Interviewer: The target is phosphoribosyl-AMP cyclohydrolase, and the binder is a nanobody, each numbered sequentially along its chain.

Target: MEARPLATPEEAWRIASSLRYRHIEGTVVAVVQDVETKEVLMVGHMDPIAVVLTLTTGLAHYYSTTRKRIWLKGETSGHYQIVKEFRSDCDGDAVVIKVVQIGAACHTGSRSCFESKYSLIKALKLSLRHG

Starting nanobody: QVQLQESGGGLVQAGGSLRLSCAASGRTSSSFLMGWFRQAPGTEREFVAAIAWSSDYTYYADSVKGRFTISIDKAKNTVYLQMNSLKPEDTAVYYCAALAPYTRRGPYDYWGQGTQVTVSS

Modelled complex:
Amino acid sequence: MEARPLATPEEAWRIASSLRYRHIEGTVVAVVQDVETKEVLMVGHMDPIAVVLTLTTGLAHYYSTTRKRIWLKGETSGHYQIVKEFRSDCDGDAVVIKVVQIGAACHTGSRSCFESKYSLIKALKLSLRHG
Amino acid sequence: QVQLQESGGGLVQAGGSLRLSCAASGRTSSSFLMGWFRQAPGTEREFVAAIAWSSDYTYYADSVKGRFTISIDKAKNTVYLQMNSLKPEDTAVYYCAALAPYTRRGPYDYWGQGTQVTVSS
């Protein structure tokens, strides 16, 4: 699977300029889905440069609120995210990206950051009447 | 509201250097993205370089990578483009551009008037 640009630099600038970076530290929220399974792998932040780099390289880049810098997902681990689709929401303050996930999305080694057993809360079983 | 004033353009021989400046006034948020575009006669405006104000992360068009350096002086609200090893194909009007964060009222981007760079062979 090979990364391919989603946009030229000029198109990427236009797309980045159309978003509303109103969340923490001037970012949009990025919801990351596996392109095949549609499983949510992680949630990240993108500033305007992270959006441009993501679109022009086809590799997911995020803004780290902890390190105050842009990082290429997988730059250390090799667990890159090859972006196949980039879509903004109706308000322009969030995007969903569909990716081919190389290796694990989560630093814990899990494919998804949402695989913790103890974080799972399900609706109550209603086989009996509420009571 | 952001206003952009470019300076530093001019005539230079191939192989020479120029430093462009873009002073930003009005807003100074850390979410600010600034960059440079250029346009030669009869062509579409093309991206040159950008810098994220908050992270200092830089991005360059392939055609200028290794020759041009974008930098920022946050105290002066000024972005610079150091252009080295200039070639005749770098001849263009250079525009400073900025993305405003968090605005709900108007355009998300701002553009300067442009400064001419001419590289003679």
């Amino acid at each position: 699977m090979e990364a391919r640009p989603l946009a030229t630099p000029e198109e990427a600038w236009r797309i980045a300029s159309s978003l509303r970076y109103r969340h923490i530290e001037g970012t949009v929220v990025a919801v990351v889905q596996d392109v095949e399974t549609k499983e949510v792998l992680m949630v990240g932040h993108m500033d305007p440069i992270a959006v441009v780099l993501t679109l022009t390289t086809g590799l997911a880049h995020y803004y780290s609120t902890t390190r105050k810098r842009i990082w290429l997902k997988g730059e250390t681990s090799g667990h890159y995210q090859i972006v196949k689709e980039f879509r903004s929401d109706c308000d322009g303050d969030a995007v969903v990206i569909k990716v081919v996930q190389i290796g694990a999305a989560c630093h814990t080694g899990s494919r998804s950051c949402f695989e913790s057993k103890y974080s799972l809360i399900k609706a109550l079983k209603l086989s009996l009447r509420h009571g | 509201q952001v206003q952009l004033q470019e300076s530093g353009g001019g005539l230079v021989q191939a192989g020479g250097s120029l430093r462009l400046s873009c002073a930003a006034s009005g807003r100074t948020s850390s979410s600010f993205l600034m960059g440079w575009f250029r346009q030669a006669p009869g062509t579409e405006r093309e991206f040159v370089a950008a810098i994220a104000w908050s992270s200092d992360y830089t991005y360059y068009a392939d055609s200028v990578k290794g020759r041009f350096t974008i930098s920022i002086d946050k105290a002066k609200n000024t972005v610079y483009l150091q252009m080295n090893s200039l070639k005749p194909e770098d001849t263009a009007v250079y525009y400073c551009a900025a993305l405003a964060p968090y605005t709900r009222r108007g355009p998300y981007d701002y553009w300067g008037q442009g400064t001419q760079v001419t590289v003679s062979s």

How does it sit?

Designer: Every structure and outcome here is computed, with nothing measured. The nanobody's Leu33, Phe37, Ala97 and Leu99 gather around the target's helical Trp13, while its Phe47 meets Pro9 and Glu10. CDR2 covers another target helix, at Ile49, Leu53 and Thr56, and Tyr102 of CDR3 rests against a target loop at Tyr21 and Arg22.

Interviewer: After L33M/L99I, does binding go down?

Designer: No, predicted binding rises sharply. The binder's Met33 keeps leucine's contacts with the target's Trp13, Pro48 and Ile49 and adds Val52. Its Ile99 keeps Trp13, Ser17 and Pro48 and adds Ala16, while its Phe32 now meets Gly26 and Pro48. Flexible methionine and differently branched isoleucine probably fill this hydrophobic patch better, though neither can be credited alone. This becomes the running best.

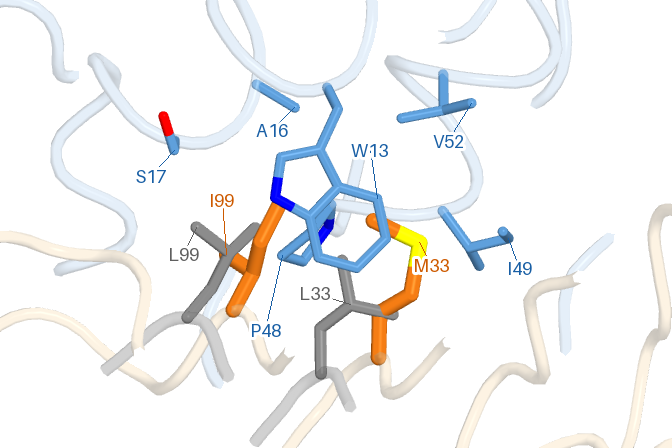
L33M/L99I beside target Trp13, Ala16, Pro48 and Val52, with old side chains gray, new ones orange and target residues blue. Only one of the repeated predictions is pictured each time, with dashes for its possible hydrogen bonds; only those that persist from model to model count as bonds in the text.

Interviewer: Does F32G/M33E/S55H/Y59F retain, exceed or fall short of the running best's binding?

Designer: It is predicted to fall far short, with no reliable placement on the target. The binder's Met33 sat among hydrophobic residues, where a charge would be costly to bury. Its Tyr59 hydrogen-bonded to the target's Thr56, which phenylalanine cannot do. Either could matter, as could the accompanying swaps.

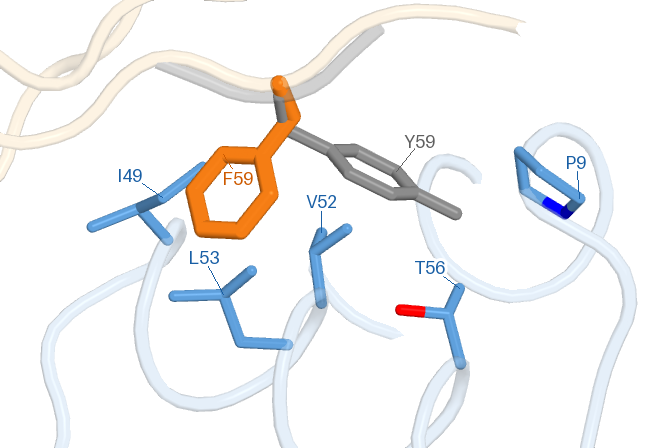
Y59F laid onto the earlier pose, near target Val52, Leu53 and Thr56.

Interviewer: Does I99L/Y102G compromise recognition?

Designer: Yes, predicted recognition is weaker. The binder's Leu99 misses the target's Ala16, and its Gly102 gives up tyrosine's packing on Arg20 and Arg22. The nanobody shifts, gaining contacts that include a hydrogen bond from its Ser31 to the target's Asp47, but its Phe32 and Met33 leave Pro48. The gains apparently fail to cover the losses.

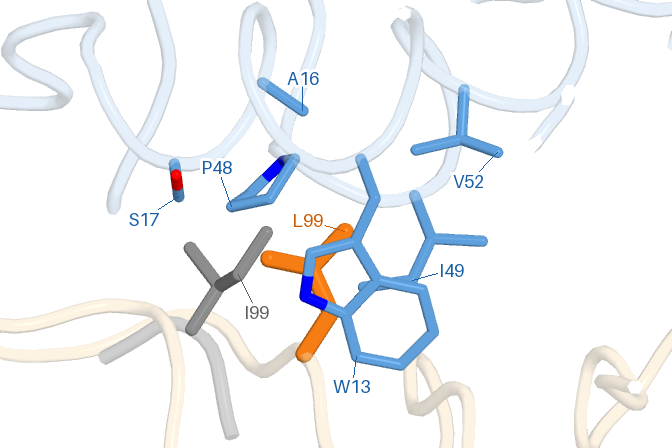
I99L beside target Trp13, Ala16, Ser17 and Pro48.

Interviewer: Does S54N/I99F make the binder stickier?

Designer: No, it is modelled as far less sticky and finds no dependable pose. The binder's Ser54 only grazed the target's Asp47, Tyr63 and Lys68, whereas its Ile99 nestled between helices. A rigid aromatic ring may not fit there, though the asparagine could also contribute.

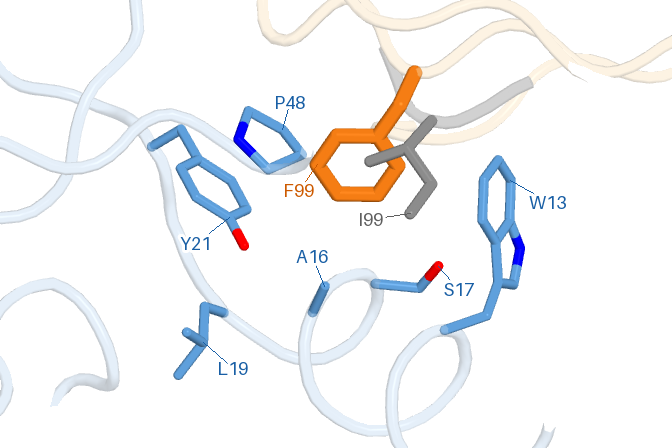
I99F beside target Trp13, Ala16, Tyr21 and Pro48.

Interviewer: Does binding drop after G35K/S55R?

Designer: Yes, steeply in the prediction, which cannot place the complex with confidence. The binder's Gly35 lay just within reach of the target's Trp13, probably leaving little room for lysine. Its Ser55 touched the target's Arg69, where another positive charge could be repelled.

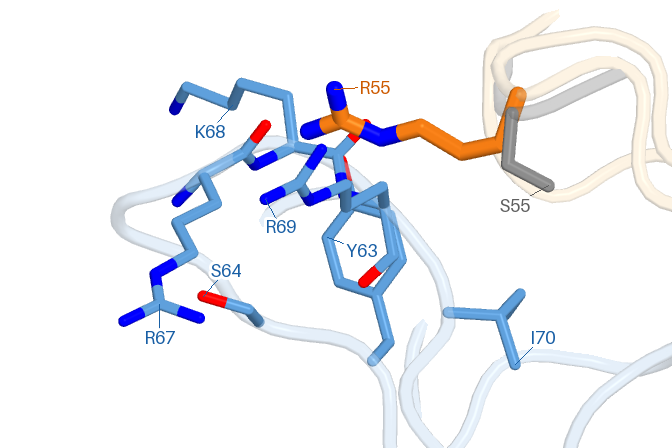
S55R laid onto the earlier pose, near target Arg67, Lys68 and Arg69.

Interviewer: Where does S54E/A98W stand against the running best?

Designer: Far below it in predicted binding, without a convincing pose. Glutamate at binder position 54 would lie near both the target's Asp47 and Lys68, so its charge offers no clear benefit. The binder's Ala98 only brushed the target's Trp13, and tryptophan there might disturb the base of CDR3.

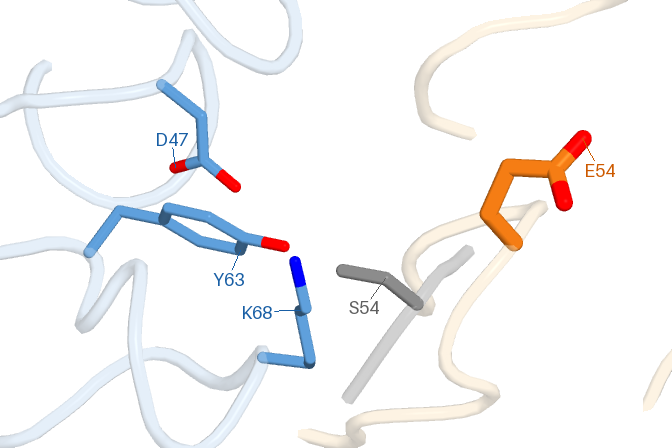
S54E beside target Asp47, Tyr63 and Lys68.

Interviewer: Is recognition compromised by S54W/S55E/Y57I/D109P?

Designer: Yes, severely in the model, and no trustworthy pose emerges. The swaps remodel CDR2, including the Tyr57 ring that lay on the target's Leu53. Proline also constrains the CDR3 backbone where Asp109 met the target's Ser17. Glutamate near the target's Arg69 might seem attractive, but it doesn't rescue this combination.

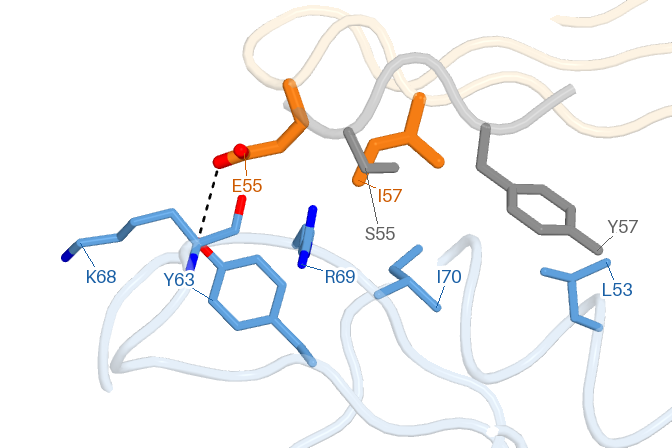
S55E/Y57I beside target Leu53, Lys68, Arg69 and Ile70.

Interviewer: Is A97W/D109L any stickier?

Designer: No, it is predicted to be much less sticky, with its placement uncertain. The binder's Ala97 already touched the target's Trp13, so a large ring could crowd it. Leucine also replaces the polar Asp109 that the binder held against the target's Ser17.

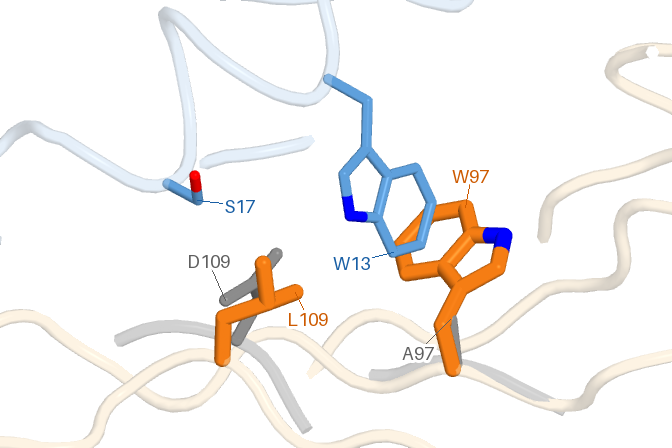
A97W/D109L laid onto the earlier pose, near target Trp13 and Ser17.

Interviewer: With M33W/Y108Q, does binding decrease?

Designer: Yes, computed binding falls a long way, and the mutant has no settled pose. The binder's Met33 fitted among the target's Trp13, Pro48, Ile49 and Val52, where tryptophan may be too bulky. Glutamine also removes the binder's Tyr108 ring from the target's Arg20.

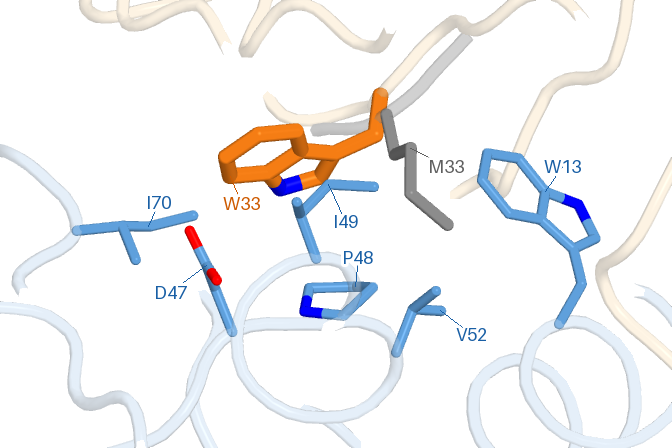
M33W beside target Trp13, Pro48, Ile49 and Val52.

Interviewer: Does S54Y/S55L match, beat or trail the running best?

Designer: It trails far behind in predicted binding. The binder's Tyr54 finds no lasting contact, and its Leu55 meets the target's Ile70 in place of Arg69. The pose shifts, bringing the binder's Tyr108 onto the target's Tyr21 but drawing its Phe32 off Gly26 and Pro48, and its Met33 off Pro48. Added bulk in CDR2 seems to cost packing elsewhere.

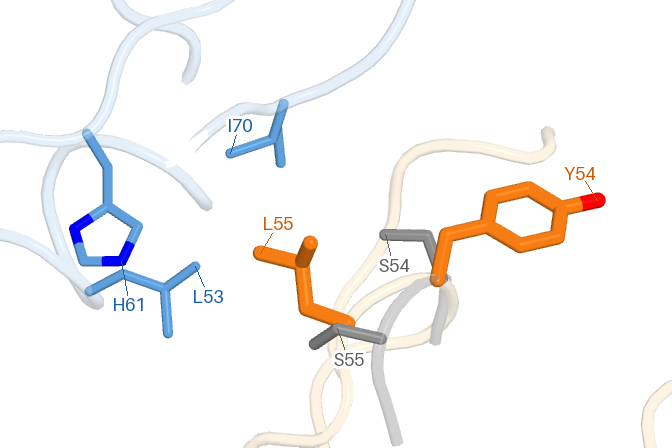
S54Y/S55L near target Leu53, His61 and Ile70, with the old binder laid onto the new pose.

Interviewer: Does F32S/P101S impair recognition?

Designer: No, predicted recognition improves, and this becomes the running best. The binder's Ser32 gives up phenylalanine's packing on the target's Gly26 and Pro48, and its position 101 has no steady contact before or after. The contacts don't explain the gain, though replacing proline may let CDR3 settle differently.

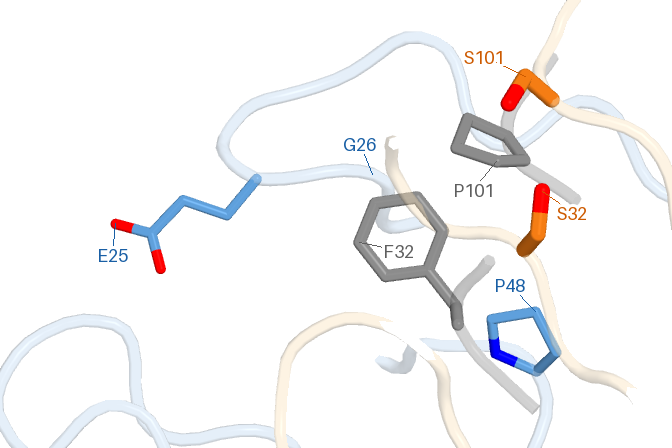
F32S/P101S near target Glu25, Gly26 and Pro48.

Interviewer: Does S55A/Y59R/Y102W/Y108T add stickiness?

Designer: No, predicted stickiness drops greatly, leaving no reliable pose. The binder's Tyr59 covered the target's Val52 and Leu53 and hydrogen-bonded to Thr56, a largely nonpolar site that probably suits arginine poorly. Its Tyr102 lay on Arg20 and Arg22, and its Tyr108 hydrogen-bonded to Arg20. With these and Ser55 changed together, the cause stays open.

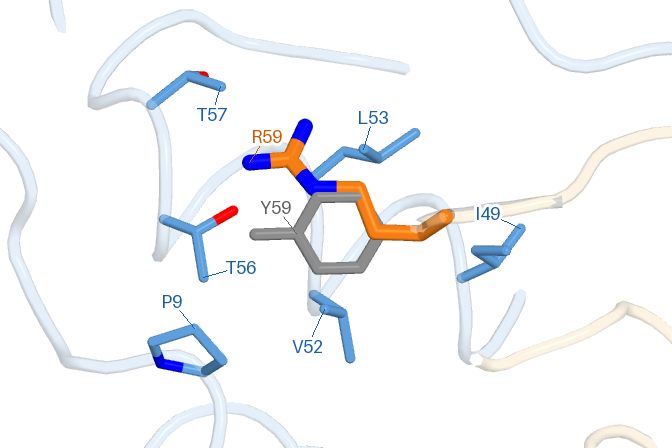
Y59R laid onto the earlier pose, near target Val52, Leu53 and Thr56.

Interviewer: After S31I/Y102S, is binding lower?

Designer: Yes, it is predicted to decline. Binder position 31 makes no steady contact either way, while Ser102 only skims the target's Arg20 and Arg22. The binder's Tyr108 picks up the target's Ser17 and Ser18, apparently too little to compensate. Together with the earlier glycine, this suggests that a ring at 102 helps by lying along the arginines.

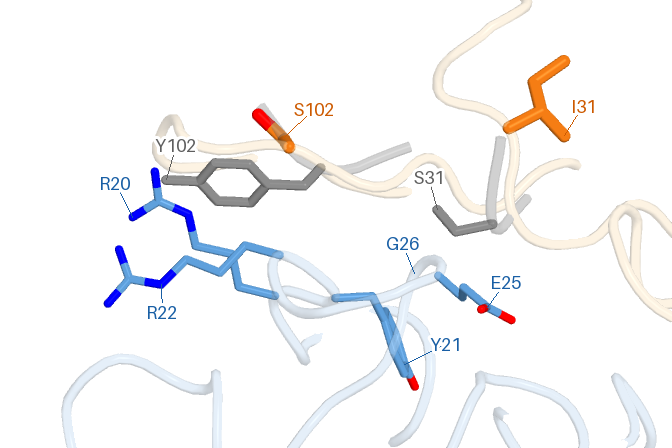
S31I/Y102S near target Arg20, Tyr21, Arg22 and Glu25.

Interviewer: Does S31I/S55G retain, exceed or fall short of the running best?

Designer: Its predicted binding falls far short, with no credible pose. The binder's Ser31 had no steady contact, and its Ser55 now only grazed the target's Lys68 and Ile70, so lost contacts explain little. Since the previous mutant keeps a pose with Ile31, suspicion falls on glycine, which might loosen CDR2.

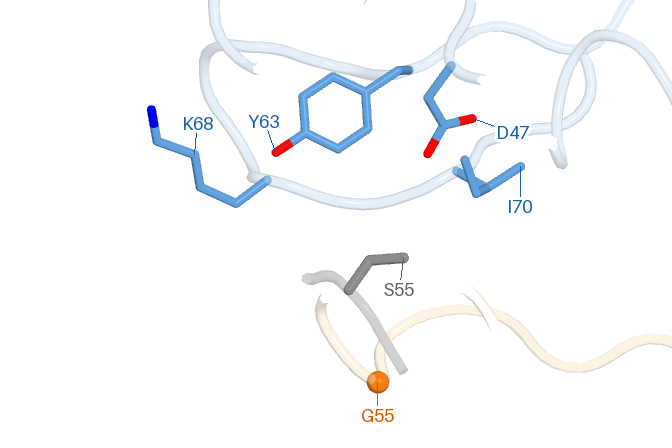
S55G laid onto the earlier pose, near target Lys68 and Ile70.

Interviewer: Does S31D/D109N compromise recognition?

Designer: Yes, heavily in the prediction, and placement becomes uncertain. Aspartate at binder position 31 might be repelled by the target's Glu25. Asparagine keeps roughly the shape of the binder's Asp109, which touched the target's Ser17, but removes its charge. The contacts alone don't account for so large a loss.

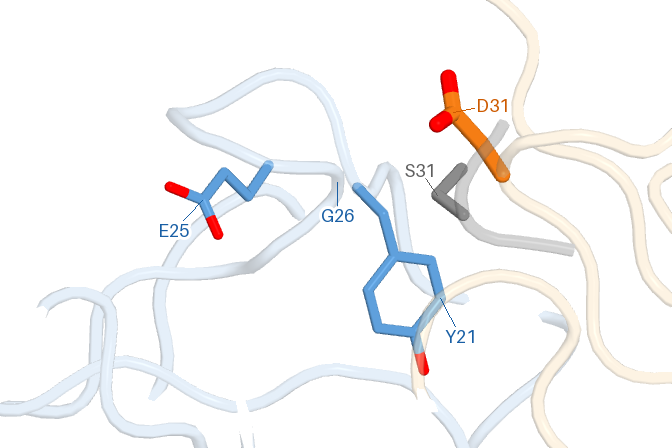
S31D laid onto the earlier pose, near target Tyr21, Glu25 and Gly26.

Interviewer: Is the binder stickier with Y57F/A97K/Y102E/Y108W?

Designer: No, it is expected to be far less sticky and lacks a dependable pose. Lysine replaces the binder's small Ala97 against the target's Trp13, a likely clash. The binder also loses the Tyr102 ring, the Tyr108 hydroxyl near the target's Arg20, and the Tyr57 hydroxyl near Ile49, Leu53 and Ile70. No swap can be singled out.

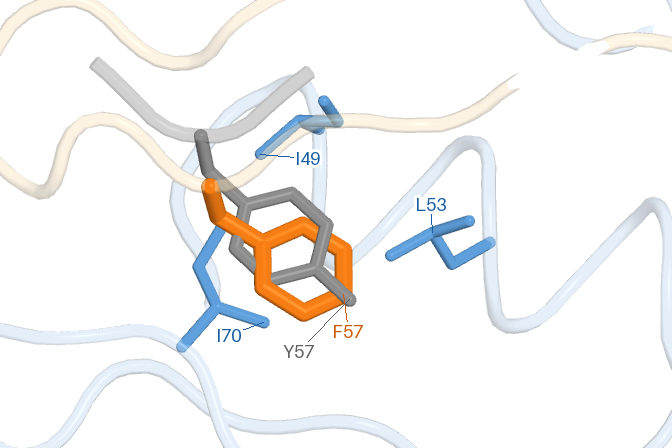
Y57F beside target Ile49, Leu53 and Ile70.

Interviewer: Does binding go down after S31I/S32K/D56G/A100V?

Designer: No, predicted binding goes up, making this the running best. Unlike serine, the binder's Lys32 hydrogen-bonds to the backbone of the target's Glu25 and lies along Gly26 and Pro48. Its Val100 just reaches the target's Tyr21, while its Ile31 and Gly56 make no steady contact. The binder's Phe47 loses a contact with Trp13, and its Tyr57 one with Ile49. Lysine's long stem and polar tip offer a plausible explanation, but that swap isn't isolated.

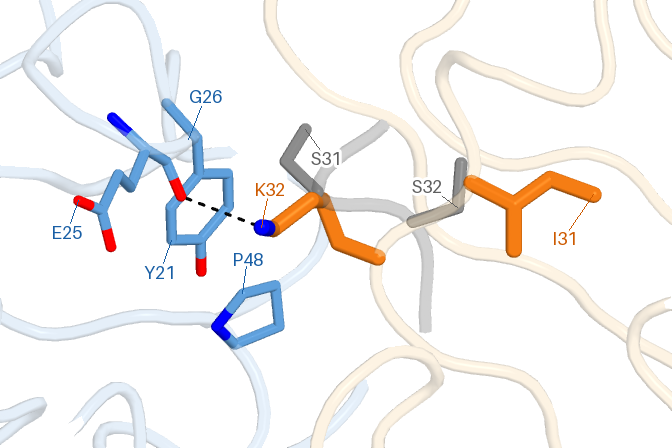
S31I/S32K near target Tyr21, Glu25, Gly26 and Pro48.

Interviewer: How does K32H/M33L/Y57F/Y108W compare with the running best?

Designer: It falls far short in predicted binding, with no reliable pose. Histidine lacks the reach of the binder's Lys32 toward the target's Glu25, and leucine reshapes the packing on Trp13, Pro48 and Ile49. The binder's Tyr57 and Tyr108 also lose their hydroxyls, and Tyr108 had hydrogen-bonded to the target's Arg20. These modest changes may add up.

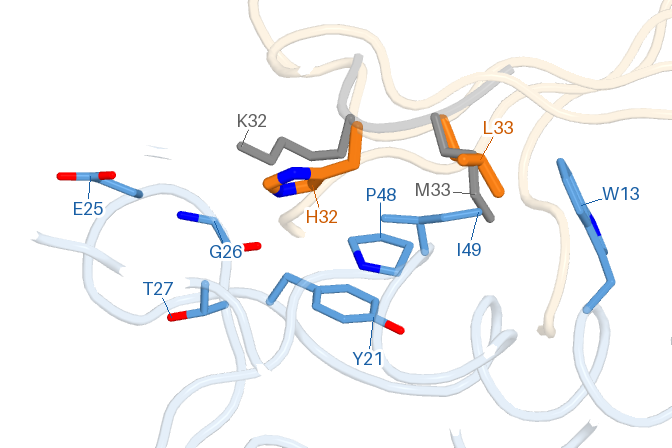
K32H/M33L laid onto the earlier pose, near target Trp13, Glu25, Pro48 and Ile49.

Interviewer: Which design is best overall?

Designer: The one carrying S31I/F32K/L33M/D56G/L99I/A100V/P101S relative to the start. Its predicted binding is far better, and its interface is modelled with confidence.

Final nanobody: QVQLQESGGGLVQAGGSLRLSCAASGRTSSIKMMGWFRQAPGTEREFVAAIAWSSGYTYYADSVKGRFTISIDKAKNTVYLQMNSLKPEDTAVYYCAAIVSYTRRGPYDYWGQGTQVTVSS

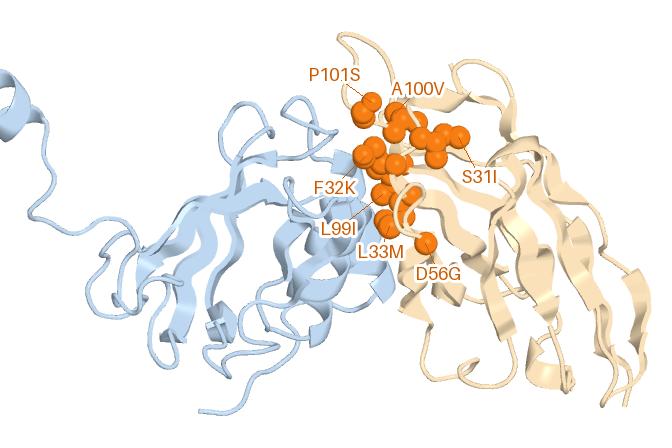
The whole final complex, with the target pale blue, the binder pale orange and side chains that differ from the start as orange spheres.

Interviewer: What does this target want from a binder?

Designer: The predictions favor a close hydrophobic fit around the target's Trp13 and Pro48, supplied by the binder's Met33 and Ile99, with Phe37 and a small Ala97 also against Trp13. The binder's Phe47 covers Pro9 and makes a backbone hydrogen bond to Glu10, and its Ala52 meets Ile49.

Around that core they favor tyrosines. The binder's Tyr57 and Tyr59 cover the target's Leu53, with Tyr59 hydrogen-bonding to Thr56. Its Tyr102 lies along Arg20 to Arg22, pairing backbones with Tyr21, and its Tyr108 hydrogen-bonds to Arg20. At the edges, the best design has Lys32 reaching the target's Glu25 backbone and Asp109 beside Ser17.

They disfavor large rings or charges at binder positions 33 and 97, phenylalanine at 99, a small residue at 102, and replacing Ser54 or Ser55, light as those serines' contacts are. Because the swaps come in groups, each of these preferences remains an inference.